Client: The target is the phosphocarrier protein NPr from Proteus mirabilis. The site is a largely hydrophobic helical patch bordered by acidic loops and strands.

Target sequence: MTQYRRVAIKNRLGMHARPAMKLFDLVNTFQSTVTLRNHEGVEAQADSVIAMLMLDSEQGSHIDIEASGCDEKEAIDAIIALFESGFDED

Starting antibody Fv: VH: QITLKESGPTLVKPTQTLTLTCTVSGFSLSKTHVNWIRQPPGKALEWLGVIAKRGYTLYNAAFMSRLTITKDNSKNQVVLTMNNMDPVDTATYYCARLEKQGGRLMLDYWGQGTLVTVSS VL: DIQMTQSPSSLSASVGDRVTITCKASQDIRKRLAWYQQKPGKAPKLLIYDADILHTGVPDRFSGSGYGTDFTFTISSLQPEDIATYFCQQERGSTFTFGQGTKLEIK

The predicted pose of the binder on its target:
């Protein structure tokens, strides 16, 4: 029905413009709606790069991820992999 | 009282670099996000970019090759630098605060704007 | 970028009239839309966010509605102080984009 996962931010620079753009591009390949929530409870839709930047999340903090839609499992698995790669930085 | 005020030159020659300063009061730059937006005469507003509270920046792709936004929290200043100005860059330039309410983004306070004319 | 097309570009109405302004987005933006008022020589003022939520302190004669690509801004009973330019703004994607504005005059 809806997929929920928690991840840690691994890359040194945190959720700056490049990670936010990568996540936006990835989410755009899926039909599912994706919402992120940072450790302070601030929410951002993954279809807004500006909103994701404003999560202002640094290395080591957690992000809660919610994916809902016809491809929600594929979407959340791909998003987790992107976070676990540290957005291919460092 | 929350205020933002743009200052800088009002006339710039083509190819020169524009530097504008947004001075803020009534809130902390270390806790908020500030945007630059411009309005060419008779045209729609154009978003240029944002600097987040922690210093992360995001620029409009159309301007990112010429655009830099920086800030100094202790001076309450956000600075826009835009290289290689052209007459089409003539516009009123605004800085504006970006806040969140209920998970939604809002440009809730704007400066009065400053008109920059690019002309030989 | 998502383009915002606003109509009409200008309009005149009498005090007490119902005024309606529309914005169309080139792509689905769900409810990610705000409305602003800008009086001549003044900073823009936020009126409505999330398509239909009034910002703090905004009179209830202002309202908004819409979802997806078609959005409406309404003044239920026009007042003399409502002379301004009104514009919409979307927040979906990688940029904010704005409608070109509607200049409202009172006859």
């Amino acid at each position: 029905m809806t997929q929920y996962r928690r991840v840690a931010i691994k890359n040194r620079l945190g959720m700056h413009a490049r990670p936010a753009m990568k996540l936006f591009d990835l989410v755009n390949t899926f039909q599912s709606t994706v919402t992120l929530r940072n450790h302070e409870g601030v929410e951002a839709q993954a279809d807004s790069v500006i909103a994701m930047l404003m999560l202002d999340s640094e290395q080591g903090s957690h992000i809660d991820i919610e994916a809902s839609g016809c491809d929600e499992k594929e979407a959340i698995d791909a998003i987790i992999a992107l976070f676990e790669s540290g957005f291919d930085e460092d | 009282q929350i205020t933002l005020k743009e200052s800088g030159p009002t006339l710039v020659k083509p190819t020169q670099t524009l530097t504008l300063t947004c001075t803020v009061s009534g809130f902390s730059l270390s806790k908020t996000h500030v945007n630059w937006i411009r309005q060419p005469p008779g045209k729609a507003l154009e978003w240029l970019g944002v600097i987040a509270k922690r210093g992360y920046t995001l620029y409009n792709a159309a301007f990112m090759s010429r655009l830099t936004i920086t800030k100094d929290n202790s001076k309450n200043q956000v600075v826009l630098t835009m290289n290689n100005m052209d007459p089409v860059d003539t516009a009123t330039y605004y800085c504006a605060r970006l806040e969140k309410q209920g998970g939604r983004l809002m440009l809730d306070y704007w400066g009065q704007g400053t008109l920059v004319t690019v002309s030989s | 970028d998502i383009q915002m097309t606003q109509s009409p570009s200008s309009l005149s109405a009498s005090v007490g009239d119902r005024v309606t302004i529309t914005c169309k987005a080139s792509q689905d933006i769900r409810k990610r839309l705000a409305w602003y008022q800008q009086k001549p020589g003044k900073a823009p003022k936020l009126l409505i966010y999330d398509a239909d939520i009034l910002h703090t302190g905004v009179p209830d004669r202002f309202s908004g509605s819409g979802y997806g690509t078609d959005f409406t801004f309404t003044i239920s009973s026009l007042q003399p102080e409502d002379i301004a330019t009104y514009f919409c703004q979307q927040e979906r994607g990688s940029t904010f984009t704005f409608g070109q504005g509607t200049k409202l005059e009172i006859k």

Consultant: All structures and binding outcomes here are computed predictions, not assay measurements. Binder residues carry HC or LC, for heavy or light chain, and unprefixed residues are the target's. Numbering runs sequentially along each chain, not by an antibody scheme.

Client: Could HC H33→F/LC G93→Y give the starting binder a tighter hold?

Consultant: No, the predicted hold stays similar, so the start remains the current lead. In CDR-H1, phenylalanine keeps histidine's contact with target M54 and adds L53. In CDR-L3, tyrosine reaches F24 but gives up glycine's backbone hydrogen bonds to D47 and V49. The gains and losses may cancel.

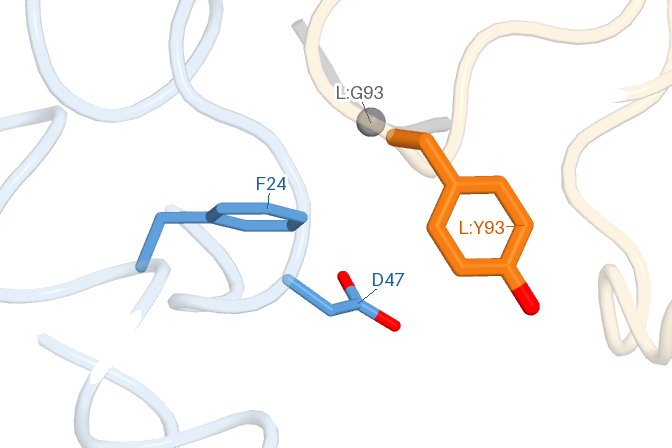
LC G93→Y near target F24 and D47, with the old side chain gray, the new one orange and target residues blue. Each close-up shows one of several predicted models, with close polar atoms joined by dashes; the discussion ignores those that don't recur across predictions.

Client: How would you classify the effect of HC K100→M/LC R30→Y/LC G93→H on binding?

Consultant: Slightly increased, by prediction, making this the current lead. Methionine in CDR-H3 lies against target A44, A51 and M54, a nonpolar surface that plausibly suits it better than lysine. Histidine reaches F24 with the backbone bonds intact, while tyrosine forfeits a salt bridge to D47. No single mutation can take the credit.

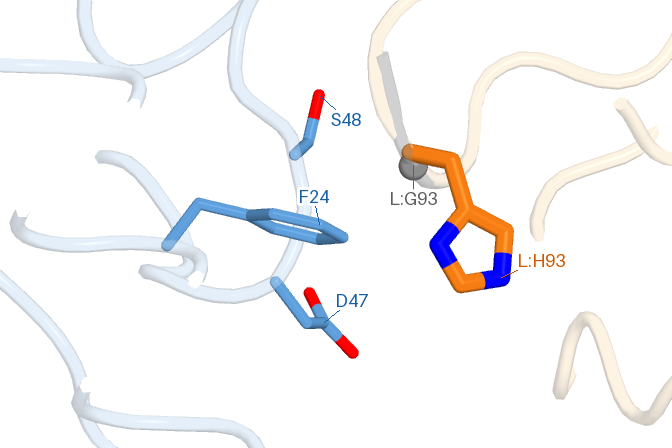
LC G93→H beside target F24, D47 and S48.

Client: Would HC K53→R/HC Y56→N bind any differently from the current lead?

Consultant: Essentially no differently, as modelled, so neither is kept. In CDR-H2, arginine retains the salt bridge to target E40 and adds one to D56. Asparagine also hydrogen-bonds to D56, but loses tyrosine's bond to the L13 backbone and its contacts with M15 and L53. New polar contacts may offset the lost packing.

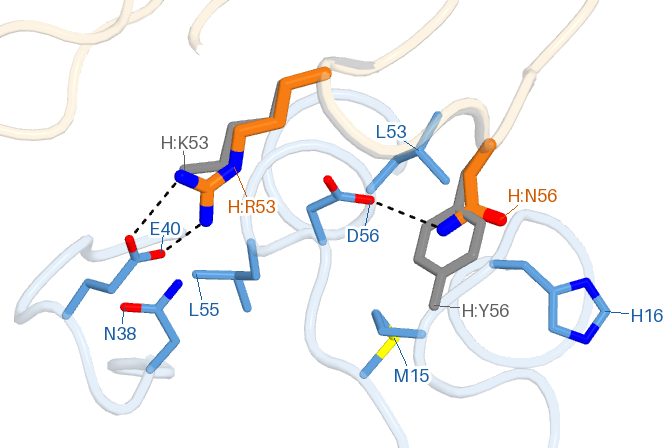
HC K53→R/HC Y56→N among target M15, H16, E40, L53 and D56.

Client: Could HC Y56→N/LC R92→K tighten the hold?

Consultant: No, the computed hold is similar, and the current lead stands. Asparagine again replaces the ring's broad contacts with H16 packing and a D56 hydrogen bond. Lysine in CDR-L3 stays against target D47 without arginine's salt bridge, which suggests that this bridge is dispensable.

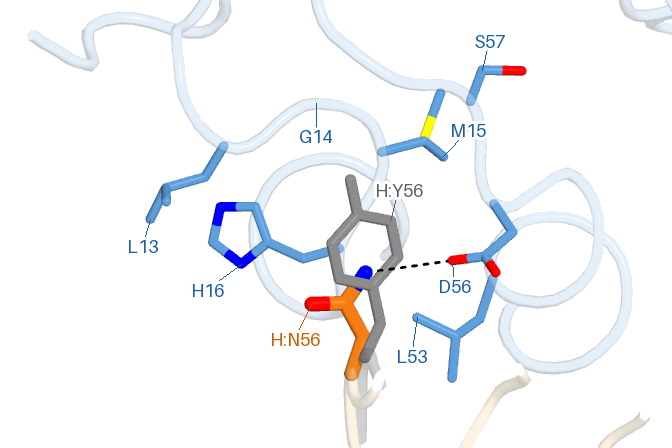
HC Y56→N near target L13, M15, H16, L53 and D56.

Client: Is binding increased, decreased or unchanged by HC M100→K/LC R92→K/LC H93→G?

Consultant: Unchanged in the prediction, so this design is set aside. HC K100 hydrogen-bonds to the target's E43 backbone instead of resting on A44, A51 and M54. LC K92 drops the D47 salt bridge, and glycine leaves F24 while preserving both backbone bonds.

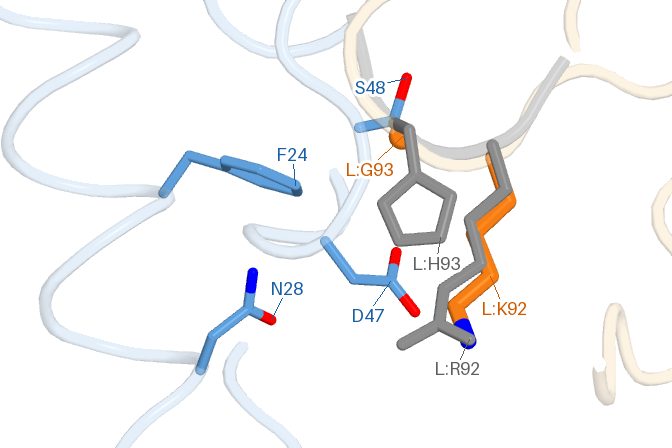
LC R92→K/LC H93→G with target F24, N28, D47 and S48.

Client: Would LC R92→K/LC H93→G alone make any difference?

Consultant: Yes, it is predicted to bind more strongly and becomes the current lead. The contacts don't explain why, since the pair only sheds the D47 bridge and the F24 contact. But this design differs from the previous one solely in keeping HC M100, which supports methionine over lysine there.

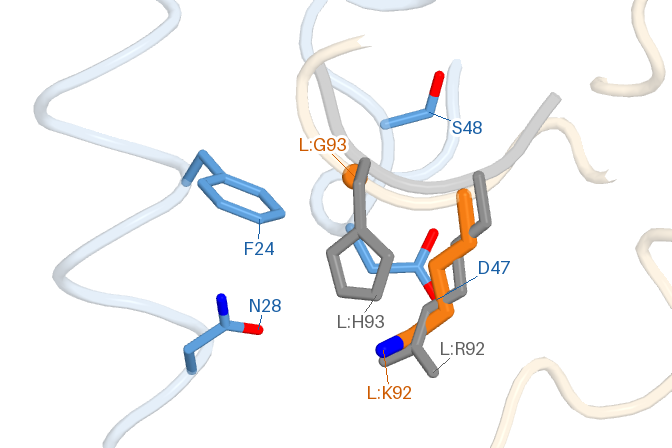
LC R92→K/LC H93→G beside target F24, N28, D47 and S48.

Client: Could HC R54→N/LC F96→M give a firmer grip?

Consultant: No, the expected grip is about the same, and neither carries forward. Asparagine loses arginine's salt bridge to target E58 but still hydrogen-bonds to D56. Methionine covers I50 as phenylalanine does, so another hydrophobic side chain seems acceptable there.

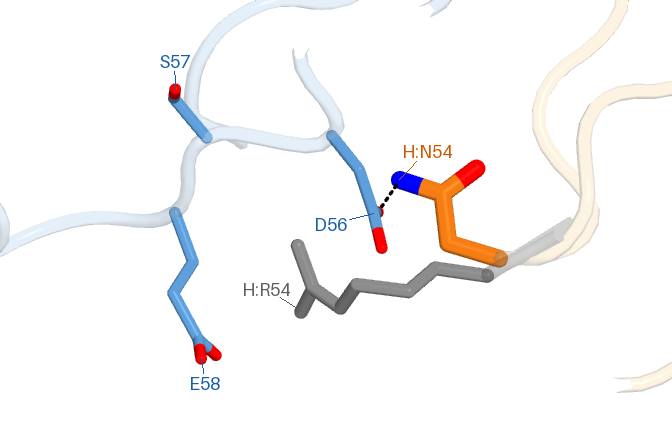
HC R54→N near target D56, S57 and E58.

Client: How do you classify HC K53→R/HC R54→Q/HC Y56→L?

Consultant: Predicted binding is decreased, so the current lead stays. HC R53 adds a bridge to target D56, but glutamine loses the D56 hydrogen bonds and E58 bridge. Leucine touches H16 and L53 yet cannot replace tyrosine's bond to L13. The bridge from LC R32 to D47 also disappears. Together, these polar losses probably outweigh the gains.

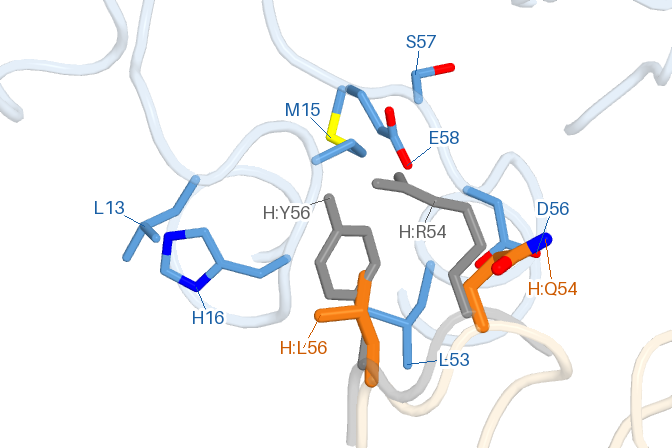
HC R54→Q/HC Y56→L among target L13, H16, L53, D56 and E58.

Client: Would HC R54→F/HC G103→K/LC K92→R change how it binds?

Consultant: Yes, it binds more weakly in the model and is dropped. Phenylalanine lies against target D56 and E58 without arginine's hydrogen bonds or charge pairing, likely a poor match for an acidic loop. Lysine's added packing against E43 and Q45 and the restored D47 bridge from LC R92 apparently don't compensate.

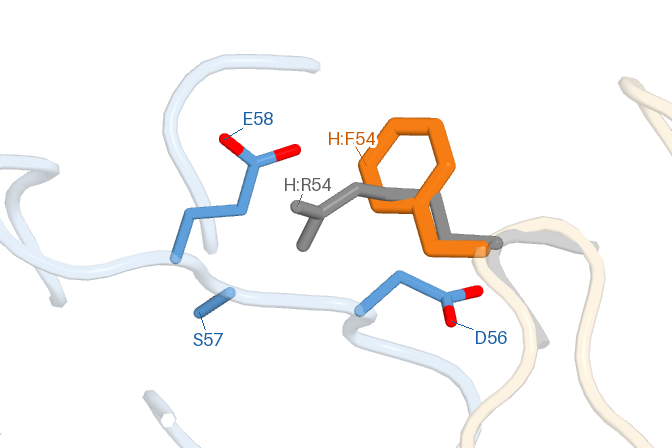
HC R54→F beside target D56, S57 and E58.

Client: Could HC A52→V/LC T95→G give a tighter hold?

Consultant: Yes, a tighter predicted hold, and this is now the current lead. Alanine only grazes the target, whereas the larger valine settles against L53 and M54. LC position 95 just brushes I50 with either residue. Better hydrophobic filling by valine is the likelier explanation, though glycine could also alter its loop's shape.

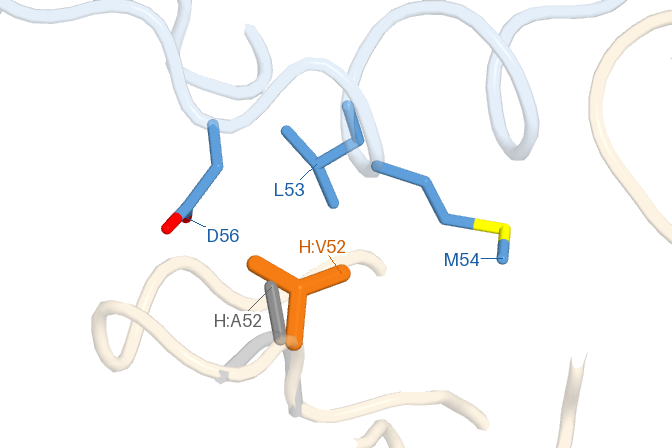
HC A52→V with target L53, M54 and D56.

Client: Does HC Y56→N/LC Y30→R leave binding increased, decreased or unchanged?

Consultant: Unchanged, as computed, so the current lead holds. Of tyrosine's target contacts, asparagine retains only H16, while arginine in CDR-L1 gains a hydrogen bond to T33. HC Y56 appears less essential than its broad footprint suggests.

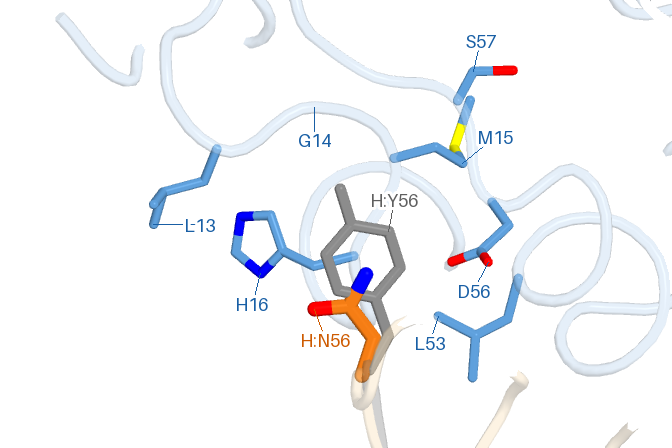
HC Y56→N among target L13, M15, H16, L53 and D56.

Client: Would HC K53→R/LC R32→Y bind any differently?

Consultant: Yes, far more weakly by prediction, and it is discarded. Tyrosine in CDR-L1 hydrogen-bonds to target Q45 but cannot reproduce arginine's salt bridge to D47. HC R53 gains a D56 bridge, yet HC R54 loses its hydrogen bonds to that residue and HC V52 leaves M54. Both edges of the site may contribute to the drop.

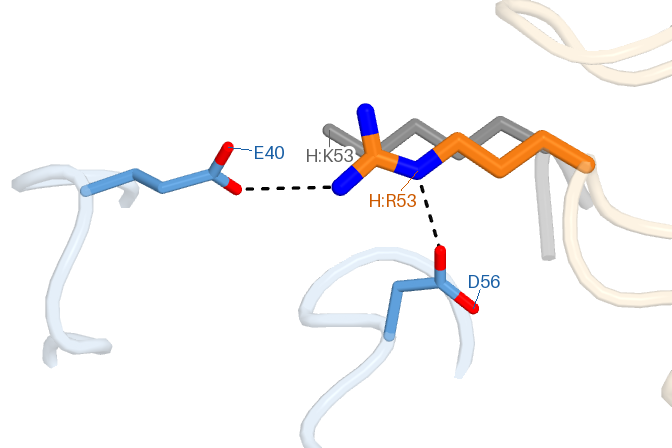
HC K53→R near target E40 and D56.

Client: Could HC K53→R/LC Y30→R strengthen the hold?

Consultant: No, the modelled hold stays similar, and neither is adopted. The arginines add bridges to target D56 and D47, respectively, while packing around I50 and L53 rearranges. Extra salt bridges seem to buy little. With HC R53 tolerated here, suspicion for the previous drop falls on LC R32→Y.

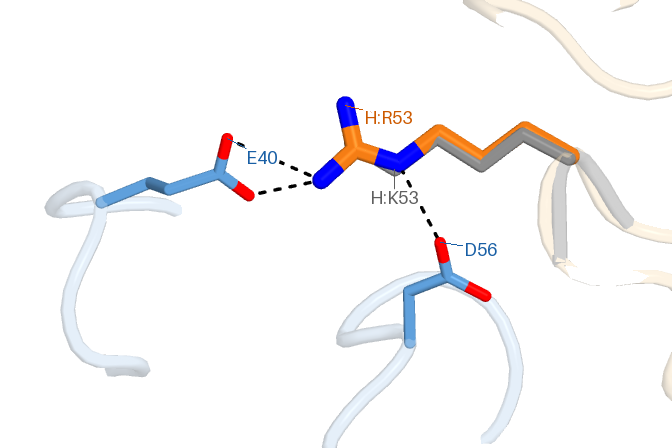
HC K53→R beside target E40 and D56.

Client: How would you classify HC L105→Y/LC G93→L?

Consultant: Predicted binding is greatly decreased, so the current lead remains. In CDR-H3, tyrosine keeps target M54 and bonds to S48, but abandons leucine's contacts with I50 and A51. LC L93 reaches F24 at the expense of the backbone bonds to D47 and V49. LC G93→Y loses those same bonds in a design with no net penalty, so disturbed central packing may matter more.

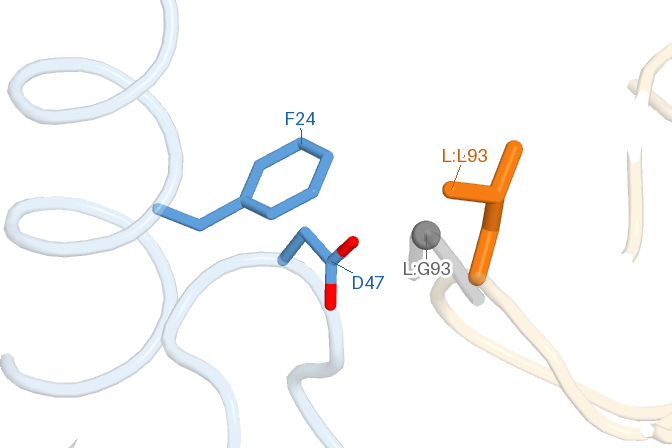
LC G93→L near target F24 and D47.

Client: Would HC M100→K/LC R32→Y differ from the current lead?

Consultant: Yes, it is expected to bind more weakly and is not kept. Lysine exchanges methionine's contacts with target A51 and M54 for a bond to the E43 backbone. Tyrosine still touches Q45 but loses the D47 bridge. Either change could be costly.

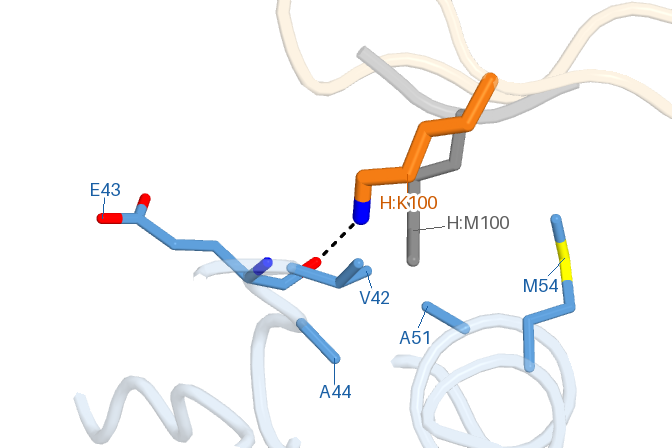
HC M100→K among target V42, E43, A44, A51 and M54.

Client: Could HC Y56→H/LC R32→Y tighten the grip?

Consultant: No, the predicted grip is much looser, so the current lead stands. Histidine preserves the target L13 bond and H16 contact but releases M15, L53 and D56. LC Y32 again lacks the D47 bridge, and a new one from LC K92 brings no rescue. HC R54 also loses its D56 hydrogen bonds and HC V52 its M54 contact, which may deepen the fall.

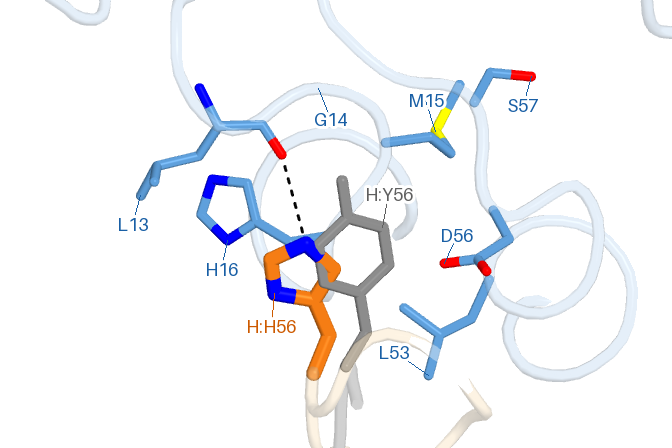
HC Y56→H with target L13, M15, H16, L53 and D56.

Client: Is binding increased, decreased or unchanged with HC G102→N/LC R32→Y?

Consultant: Decreased in the prediction, so neither is retained. HC position 102 makes no consistent target contact with either residue, which points toward LC R32→Y. Tyrosine now hydrogen-bonds to target D47, but a neutral hydroxyl seems a poor substitute for arginine's positive charge.

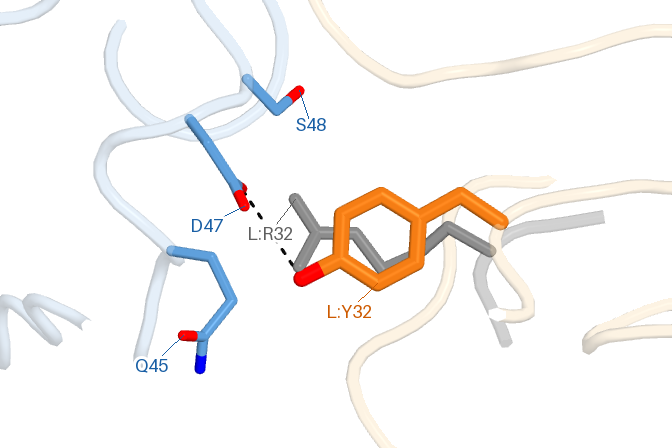
LC R32→Y beside target Q45, D47 and S48.

Client: Which design is best overall?

Consultant: The one carrying HC A52→V/HC K100→M/LC R30→Y/LC R92→K/LC T95→G. It is predicted to bind far better than the start, with a confidently modelled interface.

Its sequence: VH: QITLKESGPTLVKPTQTLTLTCTVSGFSLSKTHVNWIRQPPGKALEWLGVIVKRGYTLYNAAFMSRLTITKDNSKNQVVLTMNNMDPVDTATYYCARLEMQGGRLMLDYWGQGTLVTVSS VL: DIQMTQSPSSLSASVGDRVTITCKASQDIYKRLAWYQQKPGKAPKLLIYDADILHTGVPDRFSGSGYGTDFTFTISSLQPEDIATYFCQQEKGSGFTFGQGTKLEIK

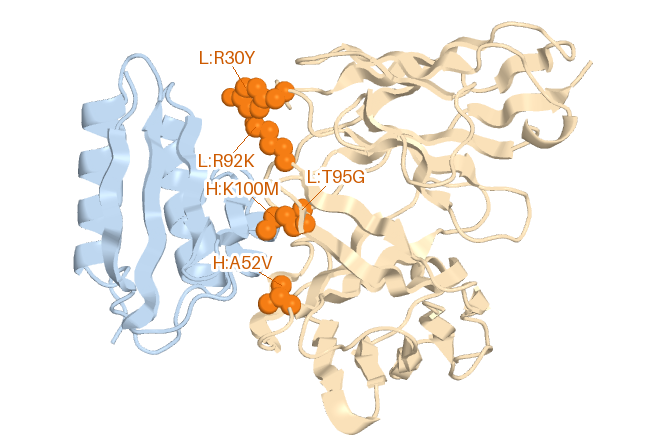
The final complex, with the target pale blue, the binder pale orange and side chains that differ from the start as orange spheres.

Client: What does this target want from a binder?

Consultant: The predictions favor nonpolar side chains over target I50, A51, L53 and M54. HC V52, HC M100 and HC L105 supply them, supported by HC W47, HC L58, HC L98 and LC F96.

At the acidic rim, they favor well-placed charges and hydrogen-bond donors. The clearest case is LC R32 facing target D47, although it is never mutated alone. HC K53 pairs with E40, and HC R54 with D56 and E58. Asparagine appears tolerable at HC position 54 or 56. In CDR-L3, the preferred pair is LC K92 with LC G93, whose backbone bonds to D47 and V49.

They argue against tyrosine at LC position 32 and lysine at HC position 100. Less certainly, because the mutations come in groups, they disfavor phenylalanine or glutamine at HC position 54, and HC Y105 combined with LC L93. Reaching for target F24 or adding more salt bridges brings no consistent predicted gain.